# Mutations in a nanobody directed at the small subunit of carbon-monoxide dehydrogenase

The nanobody covered a mixed surface on the small subunit of a bacterial carbon-monoxide dehydrogenase, made up of helices, short strands, loops and the polar C-terminal tail. All structures and binding effects described here were predicted by computation, and none was measured.

Target sequence: MLLNCSINGIKRTLLIEPHEYLTETLRKAGFTSVKRGCDTGVCGLCTVLANGKPILSCSTLSIRCEGKFIETIEAYGEKAEKFSKFMGEEGADQCGFCSPGFTLTVIGMLKELENPTDNEILHYLNGTLCRCTGYASQLRAIKKFMESEKNNENRF

Starting nanobody: EVQLLESGGGLVQPGGSLRLSCAASGRTLYPYSVAWFRQAPGKERELVSEISSGGSTKYADSVKGRFTISRDNSKNTLYLQMNSLKPEDTAVYYCNAYNRWYPPREDYWGQGTLVTVSS

In silico complex, binder last:
Amino acid sequence: MLLNCSINGIKRTLLIEPHEYLTETLRKAGFTSVKRGCDTGVCGLCTVLANGKPILSCSTLSIRCEGKFIETIEAYGEKAEKFSKFMGEEGADQCGFCSPGFTLTVIGMLKELENPTDNEILHYLNGTLCRCTGYASQLRAIKKFMESEKNNENRF
Amino acid sequence: EVQLLESGGGLVQPGGSLRLSCAASGRTLYPYSVAWFRQAPGKERELVSEISSGGSTKYADSVKGRFTISRDNSKNTLYLQMNSLKPEDTAVYYCNAYNRWYPPREDYWGQGTLVTVSS
């Protein structure tokens, strides 16, 4: 069957099996940053953005993404690399398989929230990710990233 | 590559309302932050309101509580609902799109639609 969606700003028509999960569909299409780290959907390695919101691609049927705008980490190249540097500086990656999904969750949050407080950040993360690592070092990395991005955001 | 076309401007009395639309073509607007700017005669163009790709909204202090920005992804269209209009809101209104998160990083602009608030 056919899935019509946008991936990283490009419209695509993909051949899928009826019960295929989005992780498999994206990996077949060449987006191999999207990974299965656990069979239960709790680790977040399969996280992508759908219509700007983080979702677990390993627990989302591909057909449910008809007409949606999907983003993977490949779209965010240098920003993902910058955030990864802050994560490394803070020692924030106890589970190496969570980094791309976590990065996308943070980007999705920053698209949605204006100058979030620490509590708003933690609330967002608790609602969207597996709990492979604690958030204290991640929060520090997020705040460094937010500060480094201020020049790109302030048009007011 | 993105073409933006504003509509919905016109003459309205103080206290009235207008709804501006910005239709996009060429590319989906989904990854873009979209904004409305305005330029009154003899003034510099100013940012009125912005809605991010994730849905976060910002407003200039002069329009807070009166204007509402929104987007409809299925129609690739953005809106500005303008209520309680004042003569000071008279301007040409421009739609703007910018992808702050990844290339291409160029701004796209519409041609503008005139809003006149006068007795």

Residues were numbered sequentially along each chain, without an antibody numbering scheme. All mutations were made in the nanobody, and each mutant was compared with its parent, the best design up to that point.

## Glu50Tyr/Asn96Thr

Both original residues engaged Arg155 in the target's tail, Glu50 of CDR2 through a salt bridge and Asn96 of CDR3 through a hydrogen bond. Weaker binding was computed for Glu50Tyr/Asn96Thr. The mutant could not be placed reliably on the target. Disturbing two partners of one arginine may have been costly, but the mutations could not be judged separately.

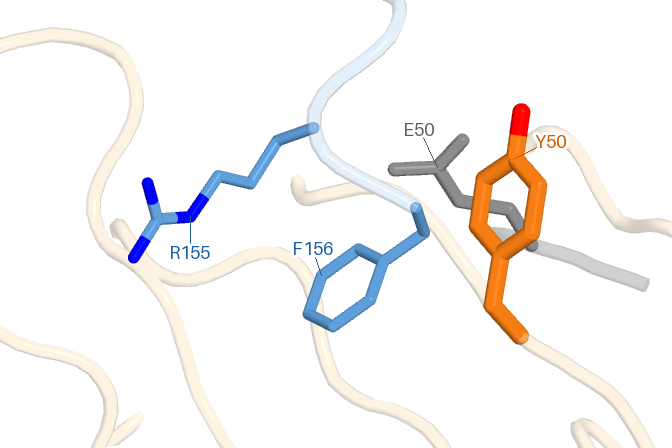
Glu50Tyr beside target Arg155 and Phe156, with the old side chain in gray, the new one in orange and target residues in blue. Only one of the repeated predictions is pictured each time, with dashes for its possible hydrogen bonds; some don't hold up in repeat predictions, and the text doesn't count them.

## Arg100Asn

Arg100 of CDR3 lay against target Glu153. Built from the unchanged parent, the Arg100Asn variant was predicted to be neither appreciably stronger nor weaker, and was not kept. Its binding geometry was uncertain, so the result only hinted that the arginine was dispensable.

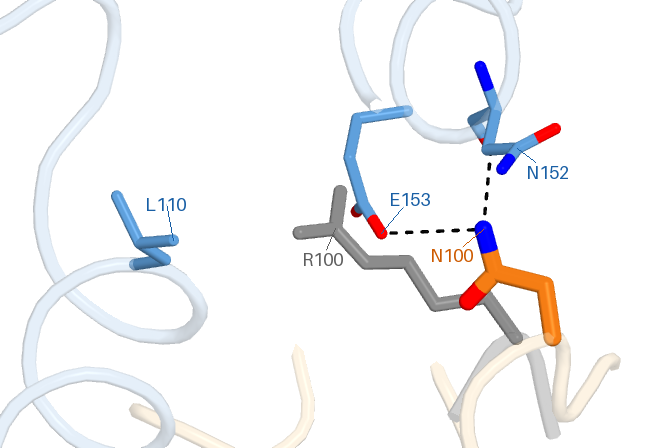
Arg100Asn with target Leu110, Asn152 and Glu153.

## Ala35Gln/Asn96His

Ala35 of CDR1 only grazed target Arg155, to which Asn96 was hydrogen-bonded. The Ala35Gln/Asn96His mutant was expected to bind less avidly than the parent. No dependable model of the complex emerged. Two larger side chains may have crowded the arginine, or the loss of Asn96, shared with the first mutant, may have mattered.

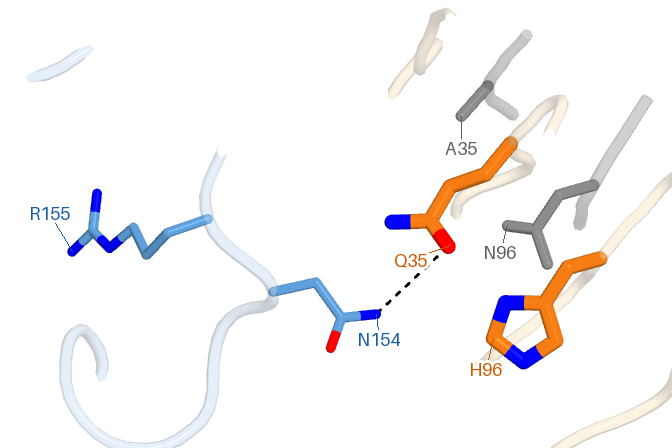
Ala35Gln/Asn96His with target Asn154 and Arg155.

## Trp101Asp/Tyr102His

In CDR3, Trp101 rested against target Tyr76, Lys79, Ile107, Leu110 and Lys111, while Tyr102 contacted Ala75 and Tyr76 and hydrogen-bonded to Glu71. The prediction for Trp101Asp/Tyr102His pointed to a possible loss of affinity. Its position on the target was unresolved, but a small, charged aspartate would probably suit the largely nonpolar tryptophan site poorly, and histidine lacks the reach of tyrosine.

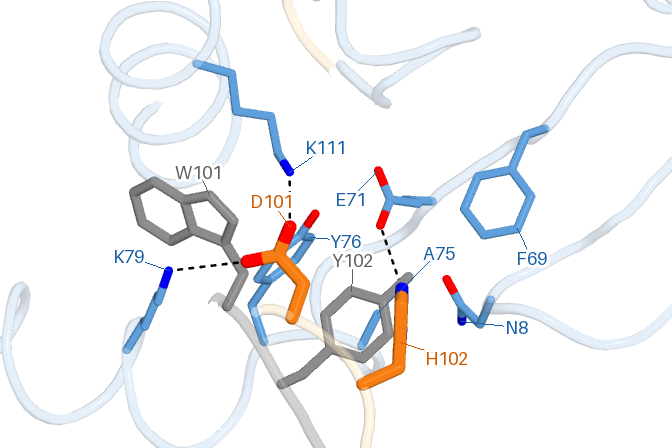
Trp101Asp/Tyr102His with target residues including Glu71, Ala75, Tyr76, Lys79 and Lys111.

## Thr28Ser/Gly55Asn

Thr28 of CDR1 touched Phe69 on a target strand, whereas Gly55 of CDR2 had no persistent partner. Computed binding was essentially unaltered for Thr28Ser/Gly55Asn, and the parent was retained. No trustworthy structure was obtained, although the result was consistent with two mild changes at the interface margin.

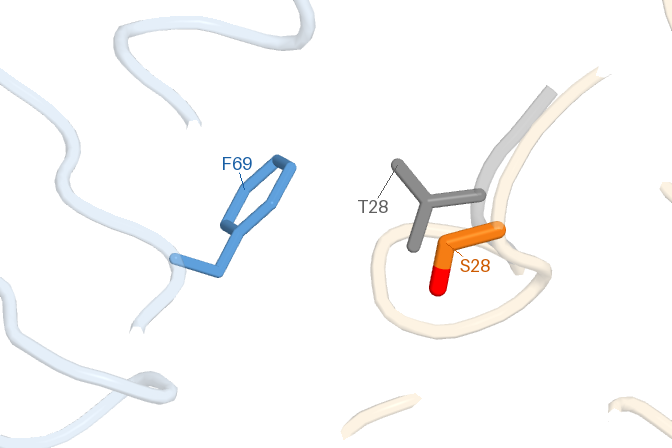
Thr28Ser with target Phe69.

## Tyr30Gly

Tyr30 of CDR1 lay against target Asn51 and Phe69 and hydrogen-bonded to the Asn51 backbone. The Tyr30Gly variant was predicted to bind about as well as its parent, which it did not replace. Glycine kept only marginal contact with Phe69, and the nanobody's Thr28 lost that partner. New packing of Tyr98 on target Arg155 and of Arg100 on target Asn152 may have compensated.

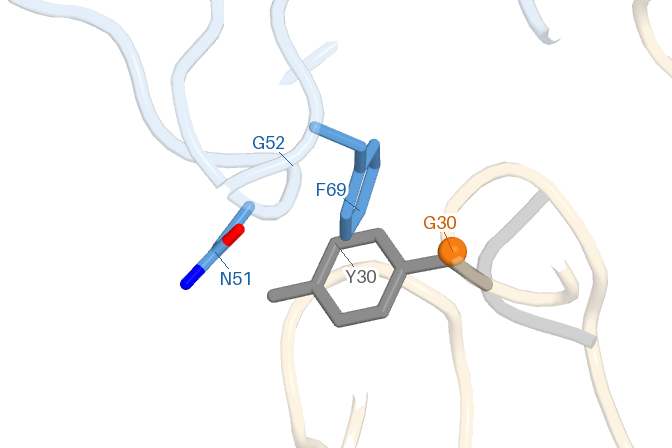
Tyr30Gly with target Asn51, Gly52 and Phe69.

## Glu50Tyr/Ser56Arg

In CDR2, Glu50 formed its salt bridge with target Arg155, and Ser56 scarcely reached target Glu112 and Glu114. The Glu50Tyr/Ser56Arg mutant was expected to bind far more avidly, and it became the parent.

Tyr50 lay along target Asn154, Arg155 and Phe156 and hydrogen-bonded to the Glu153 backbone, while Arg56 formed a salt bridge with Glu114. The nanobody's Ser33 also gained hydrogen bonds to Arg155. A broad aromatic contact and a new charge pair plausibly outweighed the lost salt bridge, though their shares were unclear. Tyr50 was thus tolerable, which cast suspicion on Asn96Thr in the first mutant.

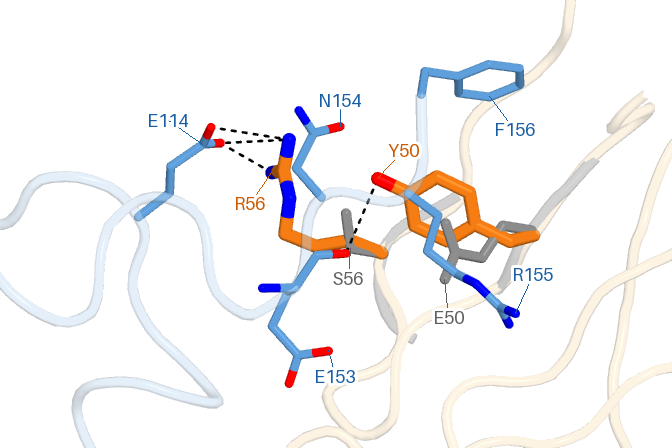
Glu50Tyr/Ser56Arg, with the old binder laid onto the new pose, beside target Glu114 and Glu153 to Phe156.

## Tyr30Phe/Pro103Ser

Tyr30 now hydrogen-bonded to the backbone of target Asn51 and Gly52 and touched Phe69, while Pro103 of CDR3 made little contact with target Ala75. The prediction for Tyr30Phe/Pro103Ser indicated a possible gain in affinity, and both mutations were carried forward.

Phe30 packed against Asn51, Gly52 and Phe69 without needing a hydroxyl. Ser103 made a backbone-to-backbone hydrogen bond with Ala75, touched Gly77 and bonded to the Glu78 backbone. Unlike proline, serine offers a backbone NH and a hydroxyl, which may have suited this helix, but neither mutation was tested alone.

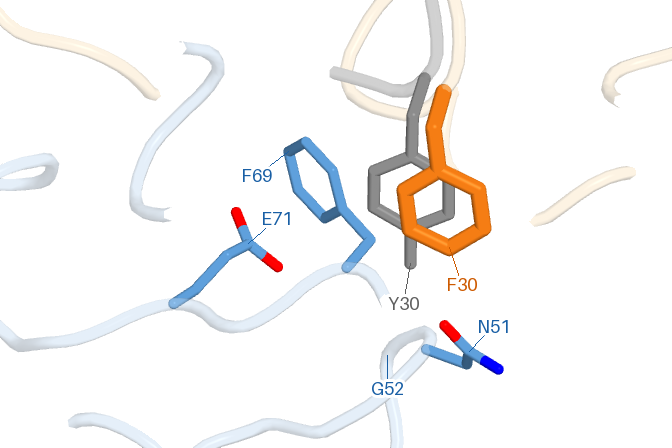
Tyr30Phe with target Asn51, Gly52, Phe69 and Glu71.

## Phe30Met/Arg56Met

Phe30 covered target Asn51, Gly52 and Phe69, and Arg56 paired with target Glu114 and bonded to the Glu112 backbone. Much weaker binding was computed for Phe30Met/Arg56Met. Met30 lost only Gly52, whereas Met56 still touched Glu114 but made neither polar interaction. Since even glycine had been tolerated at position 30 in an earlier parent, the missing arginine was the likelier cause.

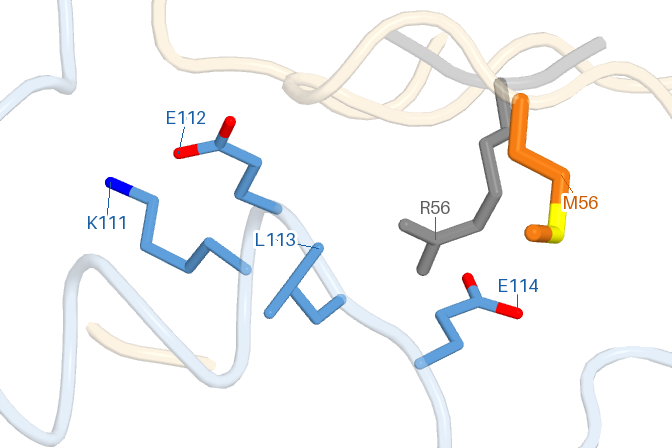
Arg56Met with target Lys111, Glu112, Leu113 and Glu114.

## Arg27Lys/Tyr102Lys

Arg27 of CDR1 brushed target Gly9 and Ile10. Tyr102 contacted target Asn8, Ala75 and Tyr76 and hydrogen-bonded to Glu71. The Arg27Lys/Tyr102Lys variant was predicted to be a far weaker binder than its parent. The nanobody shifted, with Lys27 only grazing Gly9 and Lys102 retaining just Ala75 and Tyr76. Despite its charge, Lys102 formed no salt bridge with Glu71, suggesting that the site favored the ring and hydroxyl of tyrosine.

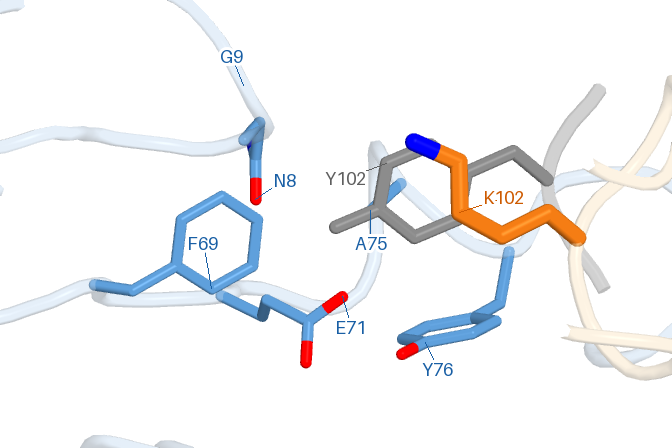
Tyr102Lys with target residues including Asn8, Glu71, Ala75 and Tyr76.

## Gly54Glu/Trp101Phe

Gly54 of CDR2 lay at the edge of contact with target Lys111. Trp101 sat among target Tyr76, Lys79, Ile107, Leu110, Lys111 and Phe145 and hydrogen-bonded to Glu153. The Gly54Glu/Trp101Phe mutant was expected to bind far less avidly. No reliable arrangement was found for it. Phenylalanine is smaller than tryptophan and lacks its ring NH, which could explain the result, although glutamate might also have strained CDR2.

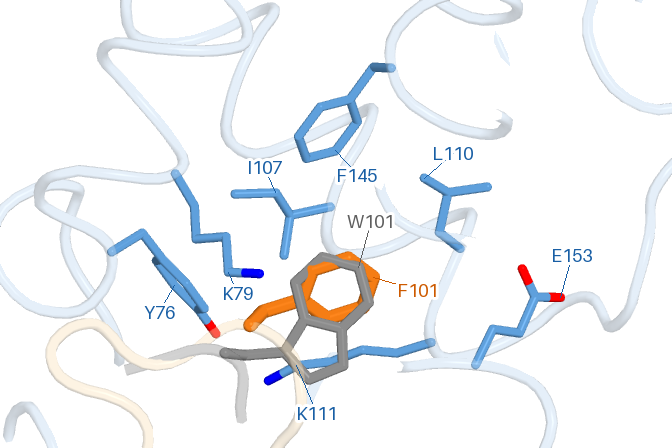
Trp101Phe with target residues including Tyr76, Ile107, Leu110, Phe145 and Glu153.

## Phe30Ser/Ser33Glu

In CDR1, Phe30 lay over target Asn51, Gly52 and Phe69, and Ser33 made two kinds of hydrogen bond to target Arg155, through backbone and side chain. The prediction for Phe30Ser/Ser33Glu signaled a possible large loss of affinity. Ser30 kept only Phe69, and Glu33 hardly reached Arg155, forming no salt bridge. Glutamate may have been too long for the serine's place, though the lost ring could also have contributed.

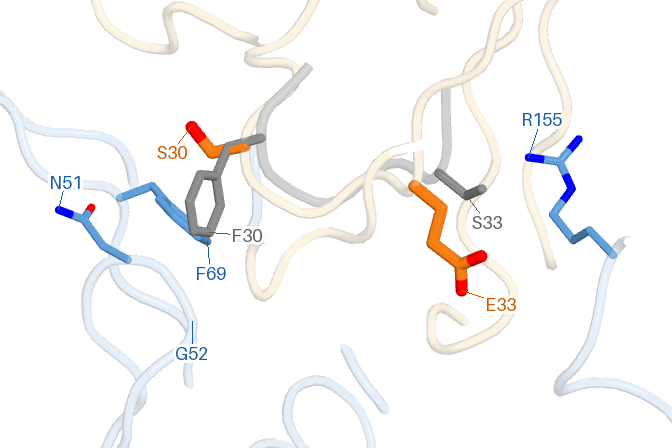
Phe30Ser/Ser33Glu with target Asn51, Gly52, Phe69 and Arg155.

## Tyr50Glu

Tyr50 rested on target Arg155 and Phe156. Weaker binding was computed for Tyr50Glu, a return to the starting residue. The salt bridge with Arg155 reappeared, but the nanobody's Ser33 lost its hydrogen bonds to that arginine, and framework Ala60 lost contact with Phe156. This single mutation isolated a preference for tyrosine in this parent, perhaps because the ring held the tail where neighboring residues could engage it.

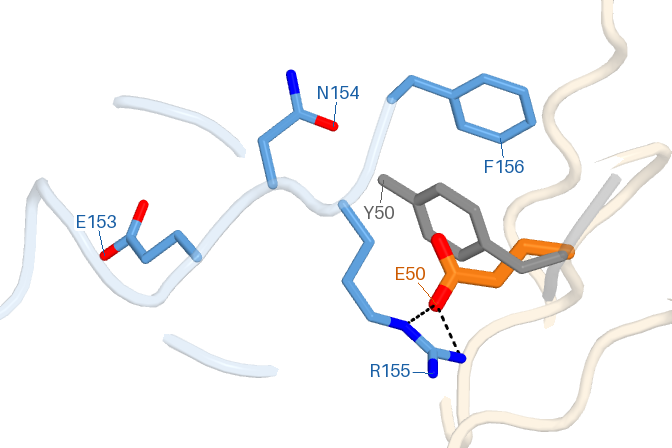
Tyr50Glu with target Glu153, Asn154, Arg155 and Phe156.

## Arg100Asn in the current parent

Arg100 now formed salt bridges with target Glu149 and Glu153 and contacted Asn152, but also lay near the like charge of target Lys79. Built from this parent, the Arg100Asn variant was predicted to be the stronger binder, and it was adopted.

Asn100 gave up the salt bridges but packed and hydrogen-bonded with Asn152, while the nanobody's Trp101 gained contact with Glu149. Relief of repulsion from Lys79 may have helped. That proximity had not been seen in the starting design, which could explain why the same mutation was neutral there.

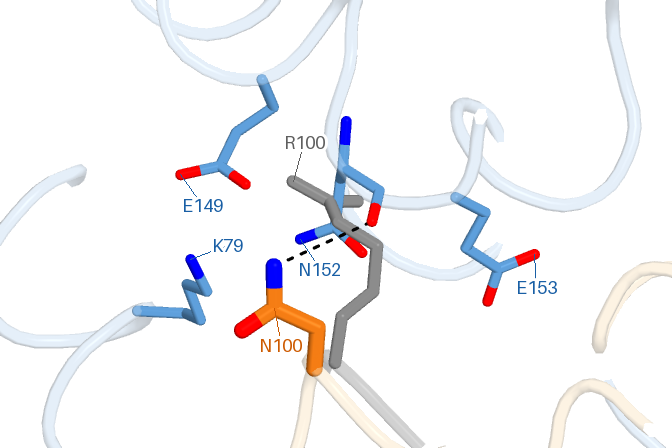
Arg100Asn with target Lys79, Glu149, Asn152 and Glu153.

## Tyr102Arg

Tyr102 still contacted target Asn8, Ala75 and Tyr76 and hydrogen-bonded to Glu71. The Tyr102Arg mutant was expected to bind far less avidly than the parent. Arg102 made only glancing contact with Asn8 and Ala75 and did not pair with Glu71, and the neighboring Ser103 lost its backbone bond to Ala75. This single mutation suggested, in line with the histidine and lysine mutants, that the shape and hydrogen bonding of tyrosine mattered more than charge.

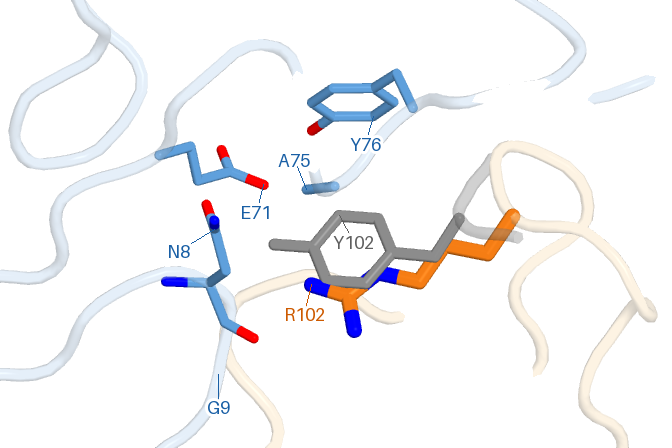
Tyr102Arg with target Asn8, Gly9, Glu71, Ala75 and Tyr76.

## The resulting design and the preferences of the target

The best design carried Tyr30Phe/Glu50Tyr/Ser56Arg/Arg100Asn/Pro103Ser. It was predicted to bind far more strongly than the starting nanobody, and its interface was modelled with confidence.

Final nanobody: EVQLLESGGGLVQPGGSLRLSCAASGRTLFPYSVAWFRQAPGKERELVSYISSGGRTKYADSVKGRFTISRDNSKNTLYLQMNSLKPEDTAVYYCNAYNNWYSPREDYWGQGTLVTVSS

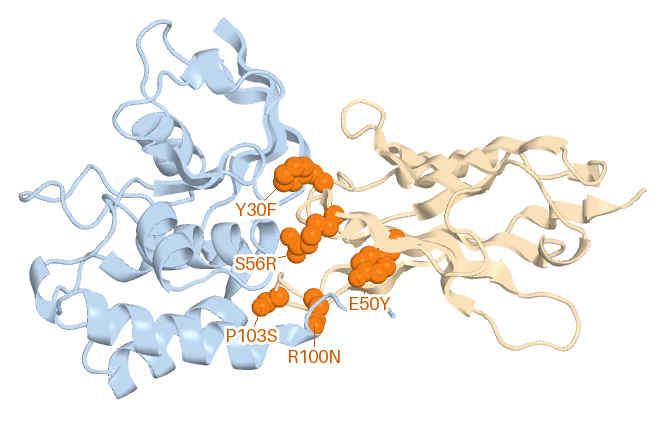
The final complex, with the target in pale blue, the nanobody in pale orange and the side chains that differ from the start as orange spheres.

Along the target's helices, the predictions favored a large aromatic residue, Trp101, against Tyr76, Ile107 and Leu110, with Tyr102 beside it bonding to Glu71. At the tail they favored Tyr50 against Arg155 and Phe156, with the small polar Ser33 and Asn96 bonding to the arginine, and a neutral Asn100 beside Asn152. Less directly, they supported a positive Arg56 opposite target Glu114, a hydrogen-bonding Ser103 beside Ala75 and Glu78, and Phe30 over Phe69, although position 30 had earlier tolerated glycine. Support for Trp101, Ser33 and Asn96 likewise came only from double mutants.

The predictions argued against shrinking Trp101, replacing Tyr102 with a basic residue, or removing the charge at position 56. They also discouraged adding charges merely because an opposite charge lay nearby: target Arg155 was better served by tyrosine than by glutamate at position 50, and target Glu71 by tyrosine than by arginine at position 102.